# Substitutions in a minibinder against a Vibrio cytochrome c domain

The target was a cytochrome c domain-containing protein from Vibrio, and the sequence used may represent just one domain of it. The site combined helical surface with neighbouring loops, presenting several glutamates and an adjacent tryptophan and phenylalanine.

Target sequence: MNKITPILILATSLAYASISHATPLDSAKQNYQSLCSSCHGKLGHGDGIAANGLKETPSNIYQELNSWFETEAELIDVVLNGNEEMPAWGSVLDQQQVKEIFAYIEHINQDK

The binder was a 71-residue miniprotein with a proline-rich N-terminal loop leading into a helical body.

Starting sequence: EPPLRPPPAGVPFSAEEYAAKMSLSQRKRVFLRLYRAERRGEEMYPEDRAMFAYLRRWLRDRGLLEEVEAQ

All structures and effects on binding were computed with a model, and none was measured. Each mutant was made from the running best, initially the starting design, and compared with it.

## 1. Lys28Tyr and Arg29Tyr

Two neighbours in the binder's second helix became tyrosines. Lys28 had formed a salt bridge with target Glu84, while Arg29 had paired with target Glu64 and Glu70 and rested against Val78. Introduced into the running best, the substitutions produced a large loss in predicted binding.

The mutant could not be placed reliably on the target. Removing positive charges that faced acidic residues was the likely cause, though the cost could not be divided between the two positions.

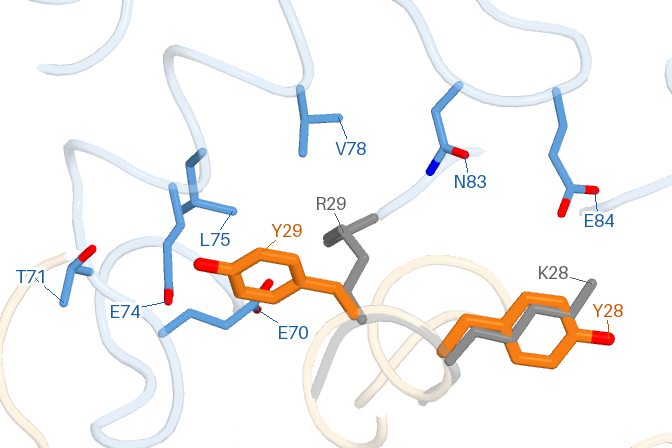
Arg29Tyr and Lys28Tyr overlaid on the earlier pose, with old side chains in gray, new ones in orange, and target residues including Glu70, Val78 and Glu84 in blue. In every panel, a dashed line is a polar contact in that particular model; some don't hold up in repeat predictions, and the text doesn't count them.

## 2. Gln26His

Binder Gln26, also in the second helix, had hydrogen-bonded to target Gln63 and Glu70 and lain against Glu64. In predicted binding, the Gln26His mutant underperformed the running best.

No dependable picture of the complex emerged. Histidine can form hydrogen bonds too, but its rigid ring may have been unable to reproduce the reach and geometry of the glutamine amide.

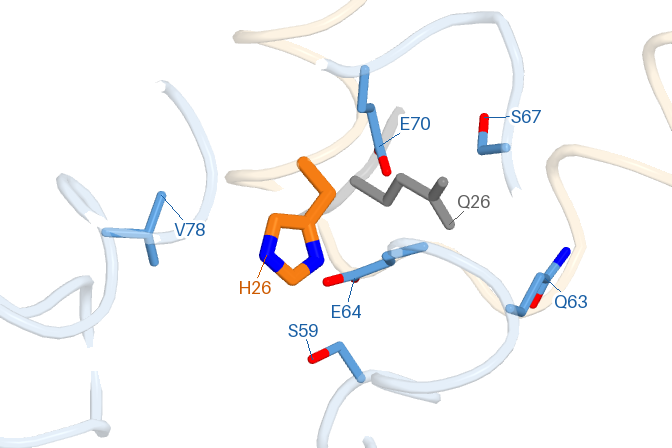
Gln26His, with target residues including Gln63, Glu64 and Glu70.

## 3. Pro6Ile

Pro6, in the binder's N-terminal loop, had only grazed target Trp68. The Pro6Ile mutant was predicted to bind the target less well.

Its placement was uncertain, and so slight an original contact did not explain the loss. Proline restricts the backbone, so it may have helped hold its neighbours in position.

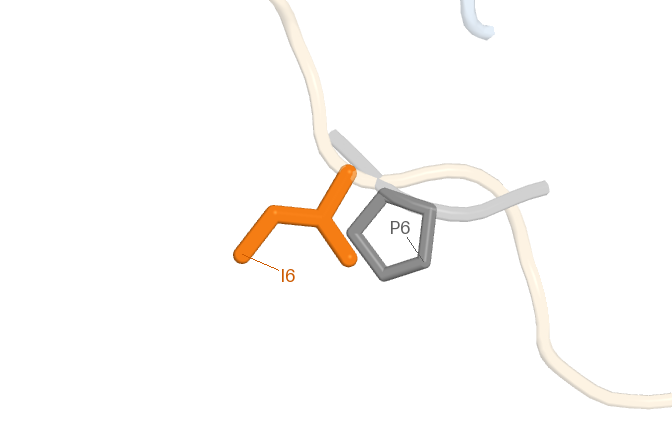
Pro6Ile, with no target residue near enough to be drawn.

## 4. Pro7Val

The next binder residue, Pro7, had lain directly against target Trp68. Placed in the running best, Pro7Val produced a loss in computed binding.

The model gave no trustworthy arrangement of the two chains. Proline rings often sit well on aromatic faces, and valine, although nonpolar, probably supplied neither the same fit nor the same backbone restraint.

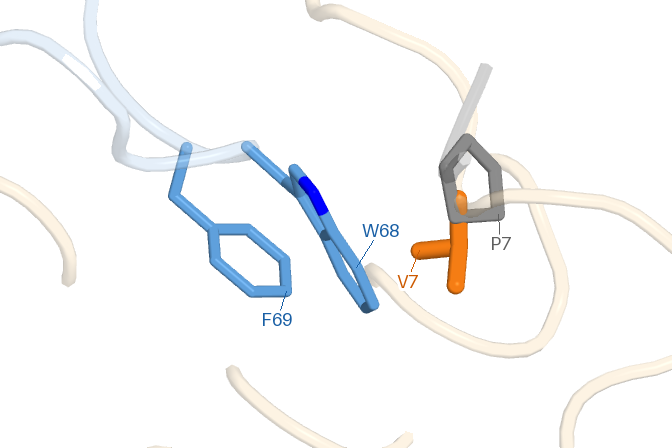
Pro7Val beside target Trp68 and Phe69.

## 5. Pro2Ala

Near the binder's N-terminus, Pro2 had made glancing contact with target Thr71. The Pro2Ala mutant's modelled binding paralleled that of the running best, and the substitution was not kept.

Alanine brushed target Glu74 instead, and the hydrogen bond from binder Ser23 to target Ser59 disappeared. Neither that bond nor this proline appeared essential in this background.

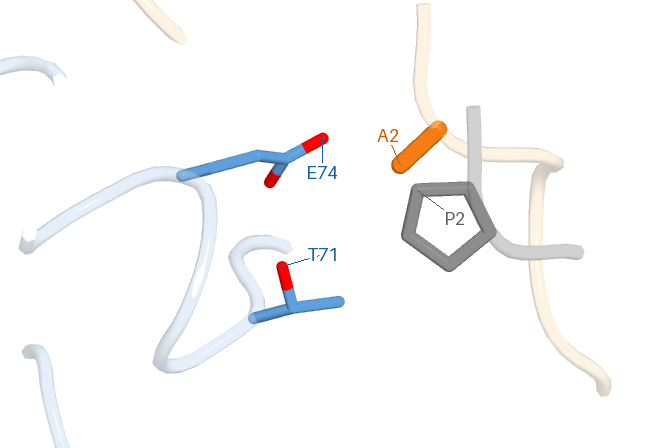
Pro2Ala with target Thr71 and Glu74.

## 6. Asp48Gly

Asp48, in the binder's third helix, had just reached target Phe69. The Asp48Gly mutant was expected to bind about equally well, so the starting design remained the running best.

Glycine stayed in marginal contact with target Phe69, while binder Arg5 lost its hydrogen bond to the backbone of target Trp68. The aspartate side chain seemed to offer little net benefit.

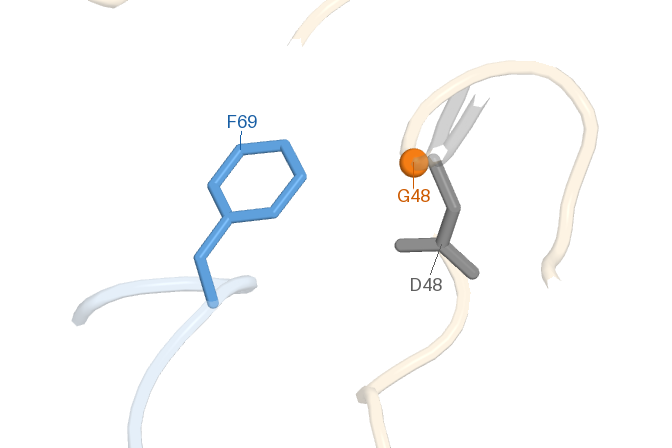
Asp48Gly near target Phe69.

## 7. Tyr18Met and Arg33Leu

Tyr18, in the binder's first helix, had nestled against target Ser67, Trp68 and Phe69, hydrogen-bonding to Ser67 and the Trp68 backbone. Binder Arg33, in the second helix, had formed a salt bridge with target Glu74 and a hydrogen bond to the Phe69 backbone. Together, Tyr18Met and Arg33Leu produced a large predicted loss in binding.

No well-defined complex was obtained. Both replacement side chains were hydrophobic and unable to make the original polar interactions, a plausible explanation, although either substitution could have dominated.

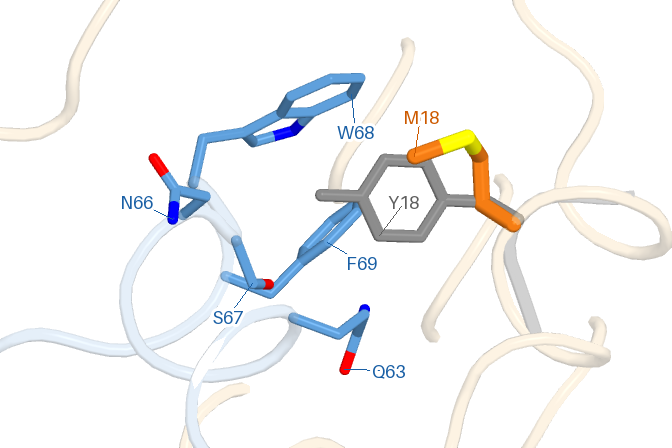
Tyr18Met overlaid on the earlier pose, with target residues including Ser67, Trp68 and Phe69.

## 8. Arg33Met and Asp48Met

Methionine replaced both binder Arg33, the partner of target Glu74, and binder Asp48, at the fringe of target Phe69. This mutant's computed binding fell short of the running best.

Met33 lay against target Phe69 without the salt bridge or backbone hydrogen bond, and Met48 only skimmed the same ring. Binder Leu4 gained contact with target Phe69 and Glu70, while binder Arg5 traded hydrogen bonds to the target backbone at Trp68 and Glu70 for one at Asn66. Binder Lys21 left target Gln63. The added packing may have failed to replace the polar interactions of Arg33, but neither substitution was tested alone.

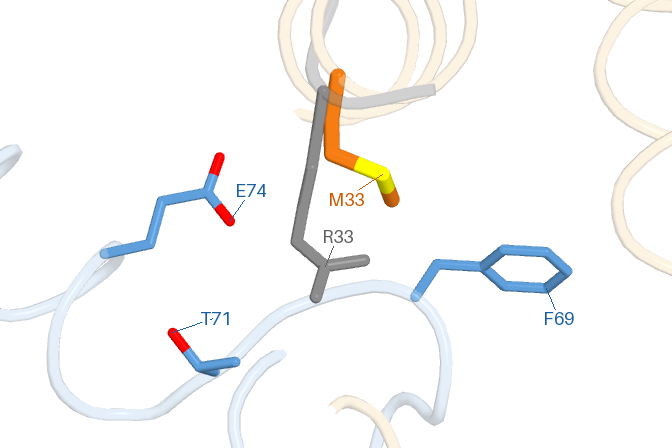
Arg33Met with target Phe69, Thr71 and Glu74.

## 9. Arg5Lys and Trp58Phe

Arg5, in the binder's N-terminal loop, had leaned on target Trp68 and hydrogen-bonded to the backbone of Ser67, Trp68 and Glu70. Binder Trp58, in the third helix, had made no consistent target contact. With Arg5Lys and Trp58Phe, predicted binding outperformed the running best, and both were carried forward.

Lysine preserved these interactions except the hydrogen bond to target Trp68, and binder Gln26 gained packing against target Glu70. The contacts did not clearly explain the improvement. Lysine may have suited the target loop better, or Phe58 may have acted through the binder's fold.

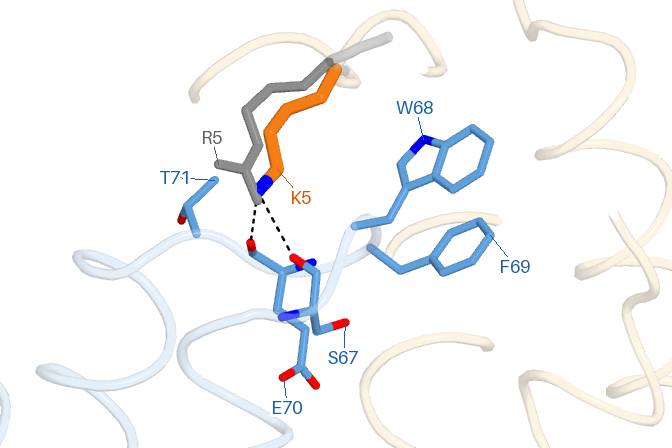
Arg5Lys beside the target loop from Ser67 to Thr71.

## 10. Ser23Ala and Tyr35Arg

Ser23, in the loop before the binder's second helix, had hydrogen-bonded to target Ser59, while Tyr35, within that helix, had no stable target partner. The Ser23Ala and Tyr35Arg mutant was predicted to bind better and became the running best.

Ala23 rested against target Ser59. Binder Ser25 lost its hydrogen bond to target Asn83, binder Gln26 lost its packing against target Glu70, and binder Glu67 approached the like charge of target Glu84. None of this obviously favored binding. Alanine may have fitted more comfortably, or Arg35 may have added long-range attraction to the acidic site.

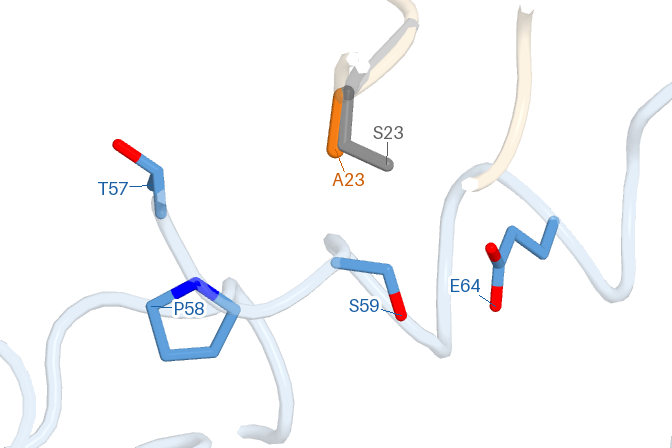
Ser23Ala with target Thr57, Pro58, Ser59 and Glu64.

## 11. Lys5Glu and Glu47Leu

Binder Lys5 had hydrogen-bonded to the target backbone at Ser67 and Glu70 and touched Trp68 and Thr71. Glu47, in the binder's third helix, had also contacted target Trp68. Introducing Lys5Glu and Glu47Leu produced a steep loss in modelled binding.

The binding mode was left unresolved. Glutamate's carboxylate cannot donate hydrogen bonds to backbone carbonyls and would probably be repelled near target Glu70, though Glu47Leu may also have contributed.

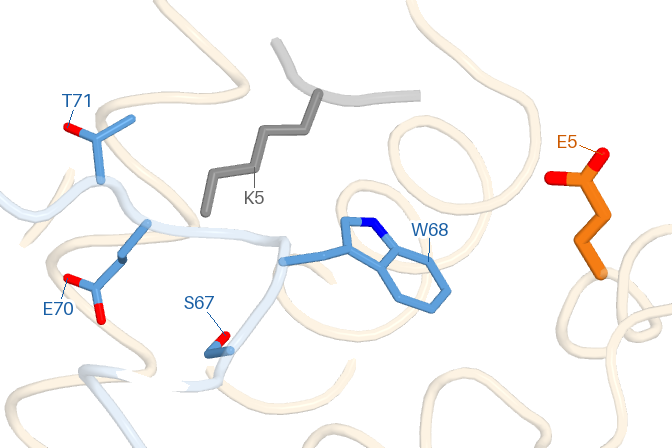
Lys5Glu overlaid on the earlier pose, with target Ser67, Trp68, Glu70 and Thr71.

## 12. Pro2Ser and Gln26Tyr

Binder Pro2 now sat against target Thr71, and binder Gln26 still hydrogen-bonded to target Gln63 and Glu70. The mutant carrying Pro2Ser and Gln26Tyr underperformed the running best in predicted binding.

Ser2 only brushed target Thr71 and Glu74. Tyr26 lay across target Glu64, Ser67 and Glu70, hydrogen-bonding to Ser67 in place of glutamine's partners. Binder Tyr18 switched its hydrogen bond from the target's Trp68 backbone to Ser67, and binder Lys21 and Val30 lost contact with target Gln63 and Glu70, respectively. Taken with Gln26His, this suggested that rings suited position 26 poorly, although Pro2Ser could have shared the cost.

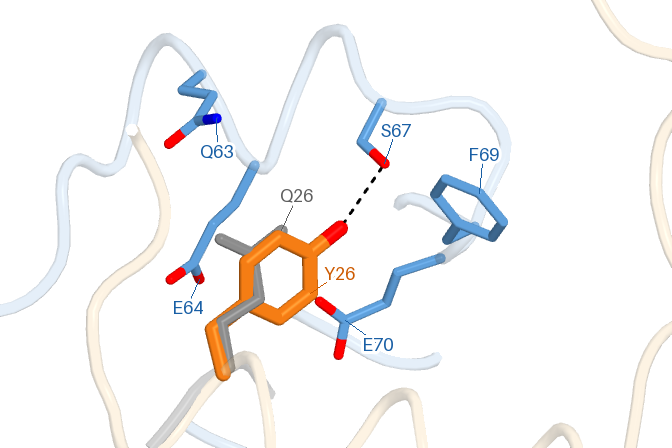
Gln26Tyr among target residues including Gln63, Glu64, Ser67 and Glu70.

## 13. Ala23His and Met51Glu

Binder Ala23 had abutted target Ser59, and Met51, in the binder's third helix, had lain against target Phe69. The Ala23His and Met51Glu mutant was expected to bind far worse.

The model could not settle on a complex. Histidine may have crowded the target near Ser59, while glutamate would have put a charge against a hydrophobic ring. Either could have accounted for the loss.

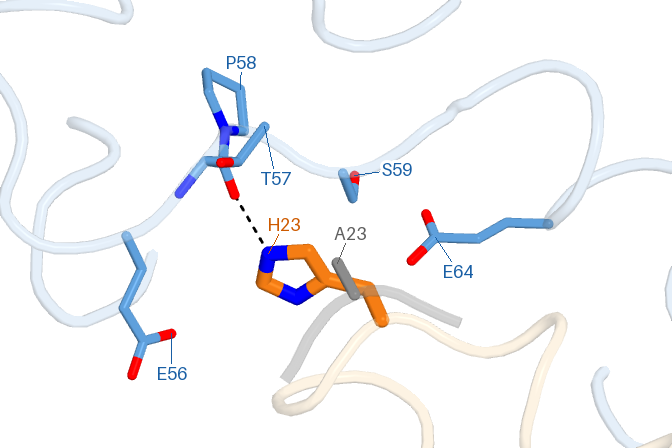
Ala23His with target Glu56 through Ser59, and Glu64.

## 14. Lys5Leu and Arg29Tyr

Binder Lys5 had donated hydrogen bonds to the target backbone, and binder Arg29 had bridged target Glu64 and Glu70. Introduced together, Lys5Leu and Arg29Tyr produced a large loss in computed binding.

No reliable orientation was found. Both mutants containing Arg29Tyr had now fared badly, consistent with a need for its salt bridges, but each had also lost another positive side chain.

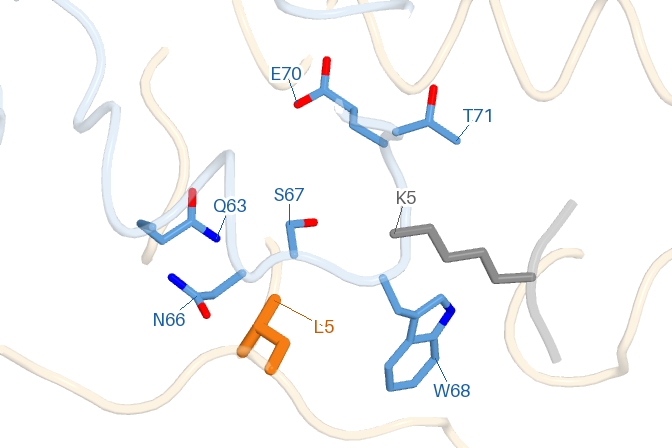
Lys5Leu overlaid on the earlier pose, with target residues including Ser67, Trp68 and Glu70.

## 15. Asp48Gln

Binder Asp48 now lay at the margin of both target Trp68 and Phe69. In predicted binding, the Asp48Gln mutant far outperformed the running best and took its place.

Glutamine itself only grazed target Phe69. Elsewhere, binder Arg29 gained a hydrogen bond to target Asn83, and binder Glu67 was no longer close to target Glu84. Binder Lys21 lost contact with target Gln63, and binder Lys28 lost a salt bridge to target Glu56.

The local contacts did not explain so large a gain. Shedding a negative charge near an acidic target may have helped, but glycine had done that without benefit in an earlier background, as had methionine alongside Arg33Met. Glutamine perhaps combined neutrality and polarity with better helix support than glycine.

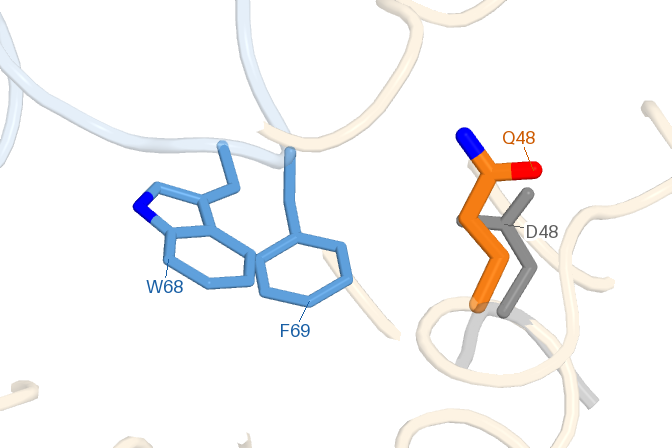
Asp48Gln near target Trp68 and Phe69.

## 16. Ala23Asp

Aspartate replaced binder Ala23, the small loop residue resting on target Ser59. The Ala23Asp mutant was predicted to bind much more weakly.

Asp23 kept that contact and hydrogen-bonded to the backbone of target Ser59, but sat close to target Glu64. Binder Ser25 replaced Arg29 as the hydrogen-bond partner of target Asn83, and binder Val11 lost contact with target Trp68. Charge repulsion probably outweighed the new hydrogen bonds.

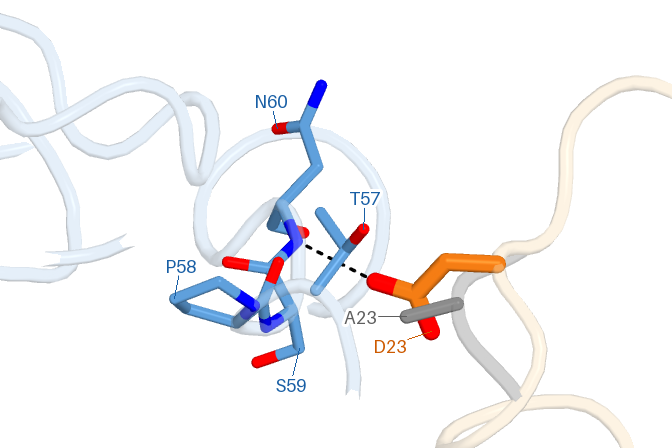
Ala23Asp with target Thr57, Pro58, Ser59 and Asn60.

## 17. Pro2Ala and Met51Ile

Binder Pro2 had contacted target Thr71, and binder Met51 had pressed against target Phe69. Added to the running best, Pro2Ala and Met51Ile produced a large loss in predicted binding.

Ala2 scarcely reached target Thr71, while Ile51 still met target Phe69. Binder Met22 and Gln48 gained contact with target Phe69 and Trp68, respectively, but binder Phe13 and Val11 lost their respective contacts with those rings. Since Pro2Ala had been neutral earlier, albeit in another background, Met51Ile was the likelier cause. Its branched side chain may have disturbed the packing around the aromatic pair.

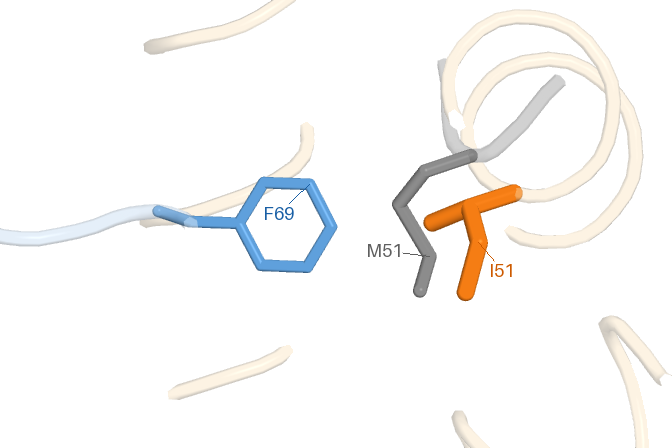
Met51Ile against target Phe69.

## The final design and what the target favored

The best design overall was mutant 15, carrying Arg5Lys, Ser23Ala, Tyr35Arg, Asp48Gln and Trp58Phe. It was predicted to bind far better than the start, with a confidently modelled interface.

Final sequence: EPPLKPPPAGVPFSAEEYAAKMALSQRKRVFLRLRRAERRGEEMYPEQRAMFAYLRRFLRDRGLLEEVEAQ

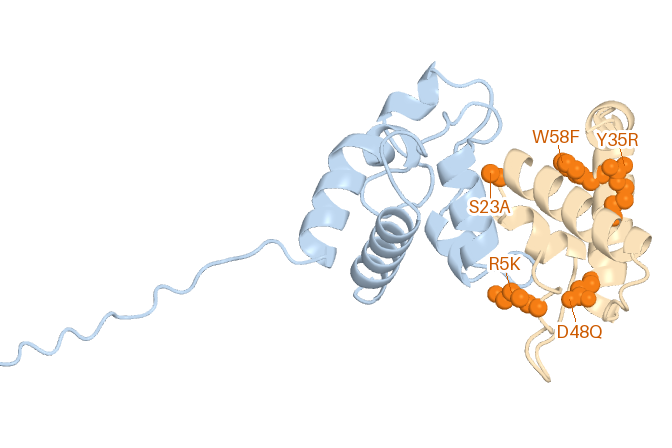
The final complex, with the target in pale blue, the binder in pale orange, and side chains that differ from the start as orange spheres.

The predictions favored a close nonpolar fit around target Trp68 and Phe69. Binder Pro7, Pro8 and Val11 met the tryptophan, binder Val30, Leu34 and Met51 met the phenylalanine, and binder Phe13 and Tyr18 spanned both. Single substitutions supported keeping the binder's prolines at 6 and 7, while the case for Tyr18 and a flexible methionine at 51 rested on double mutants.

Around that patch, the predictions favored positive charges and hydrogen-bond donors. Binder Lys28 paired with target Glu84, binder Arg29 with target Glu64 and Glu70, and binder Arg33 with target Glu74. Binder Lys5 reached the target backbone at Ser67, and binder Gln26 hydrogen-bonded to target Gln63. A small, uncharged residue suited binder position 23, and glutamine at 48 gave the only gain traceable to a single substitution.

The binder changes to avoid, by these predictions, were acidic residues at 23 and probably at 5 and 51, rings at 26, and hydrophobic or aromatic replacements for the basic residues at the interface.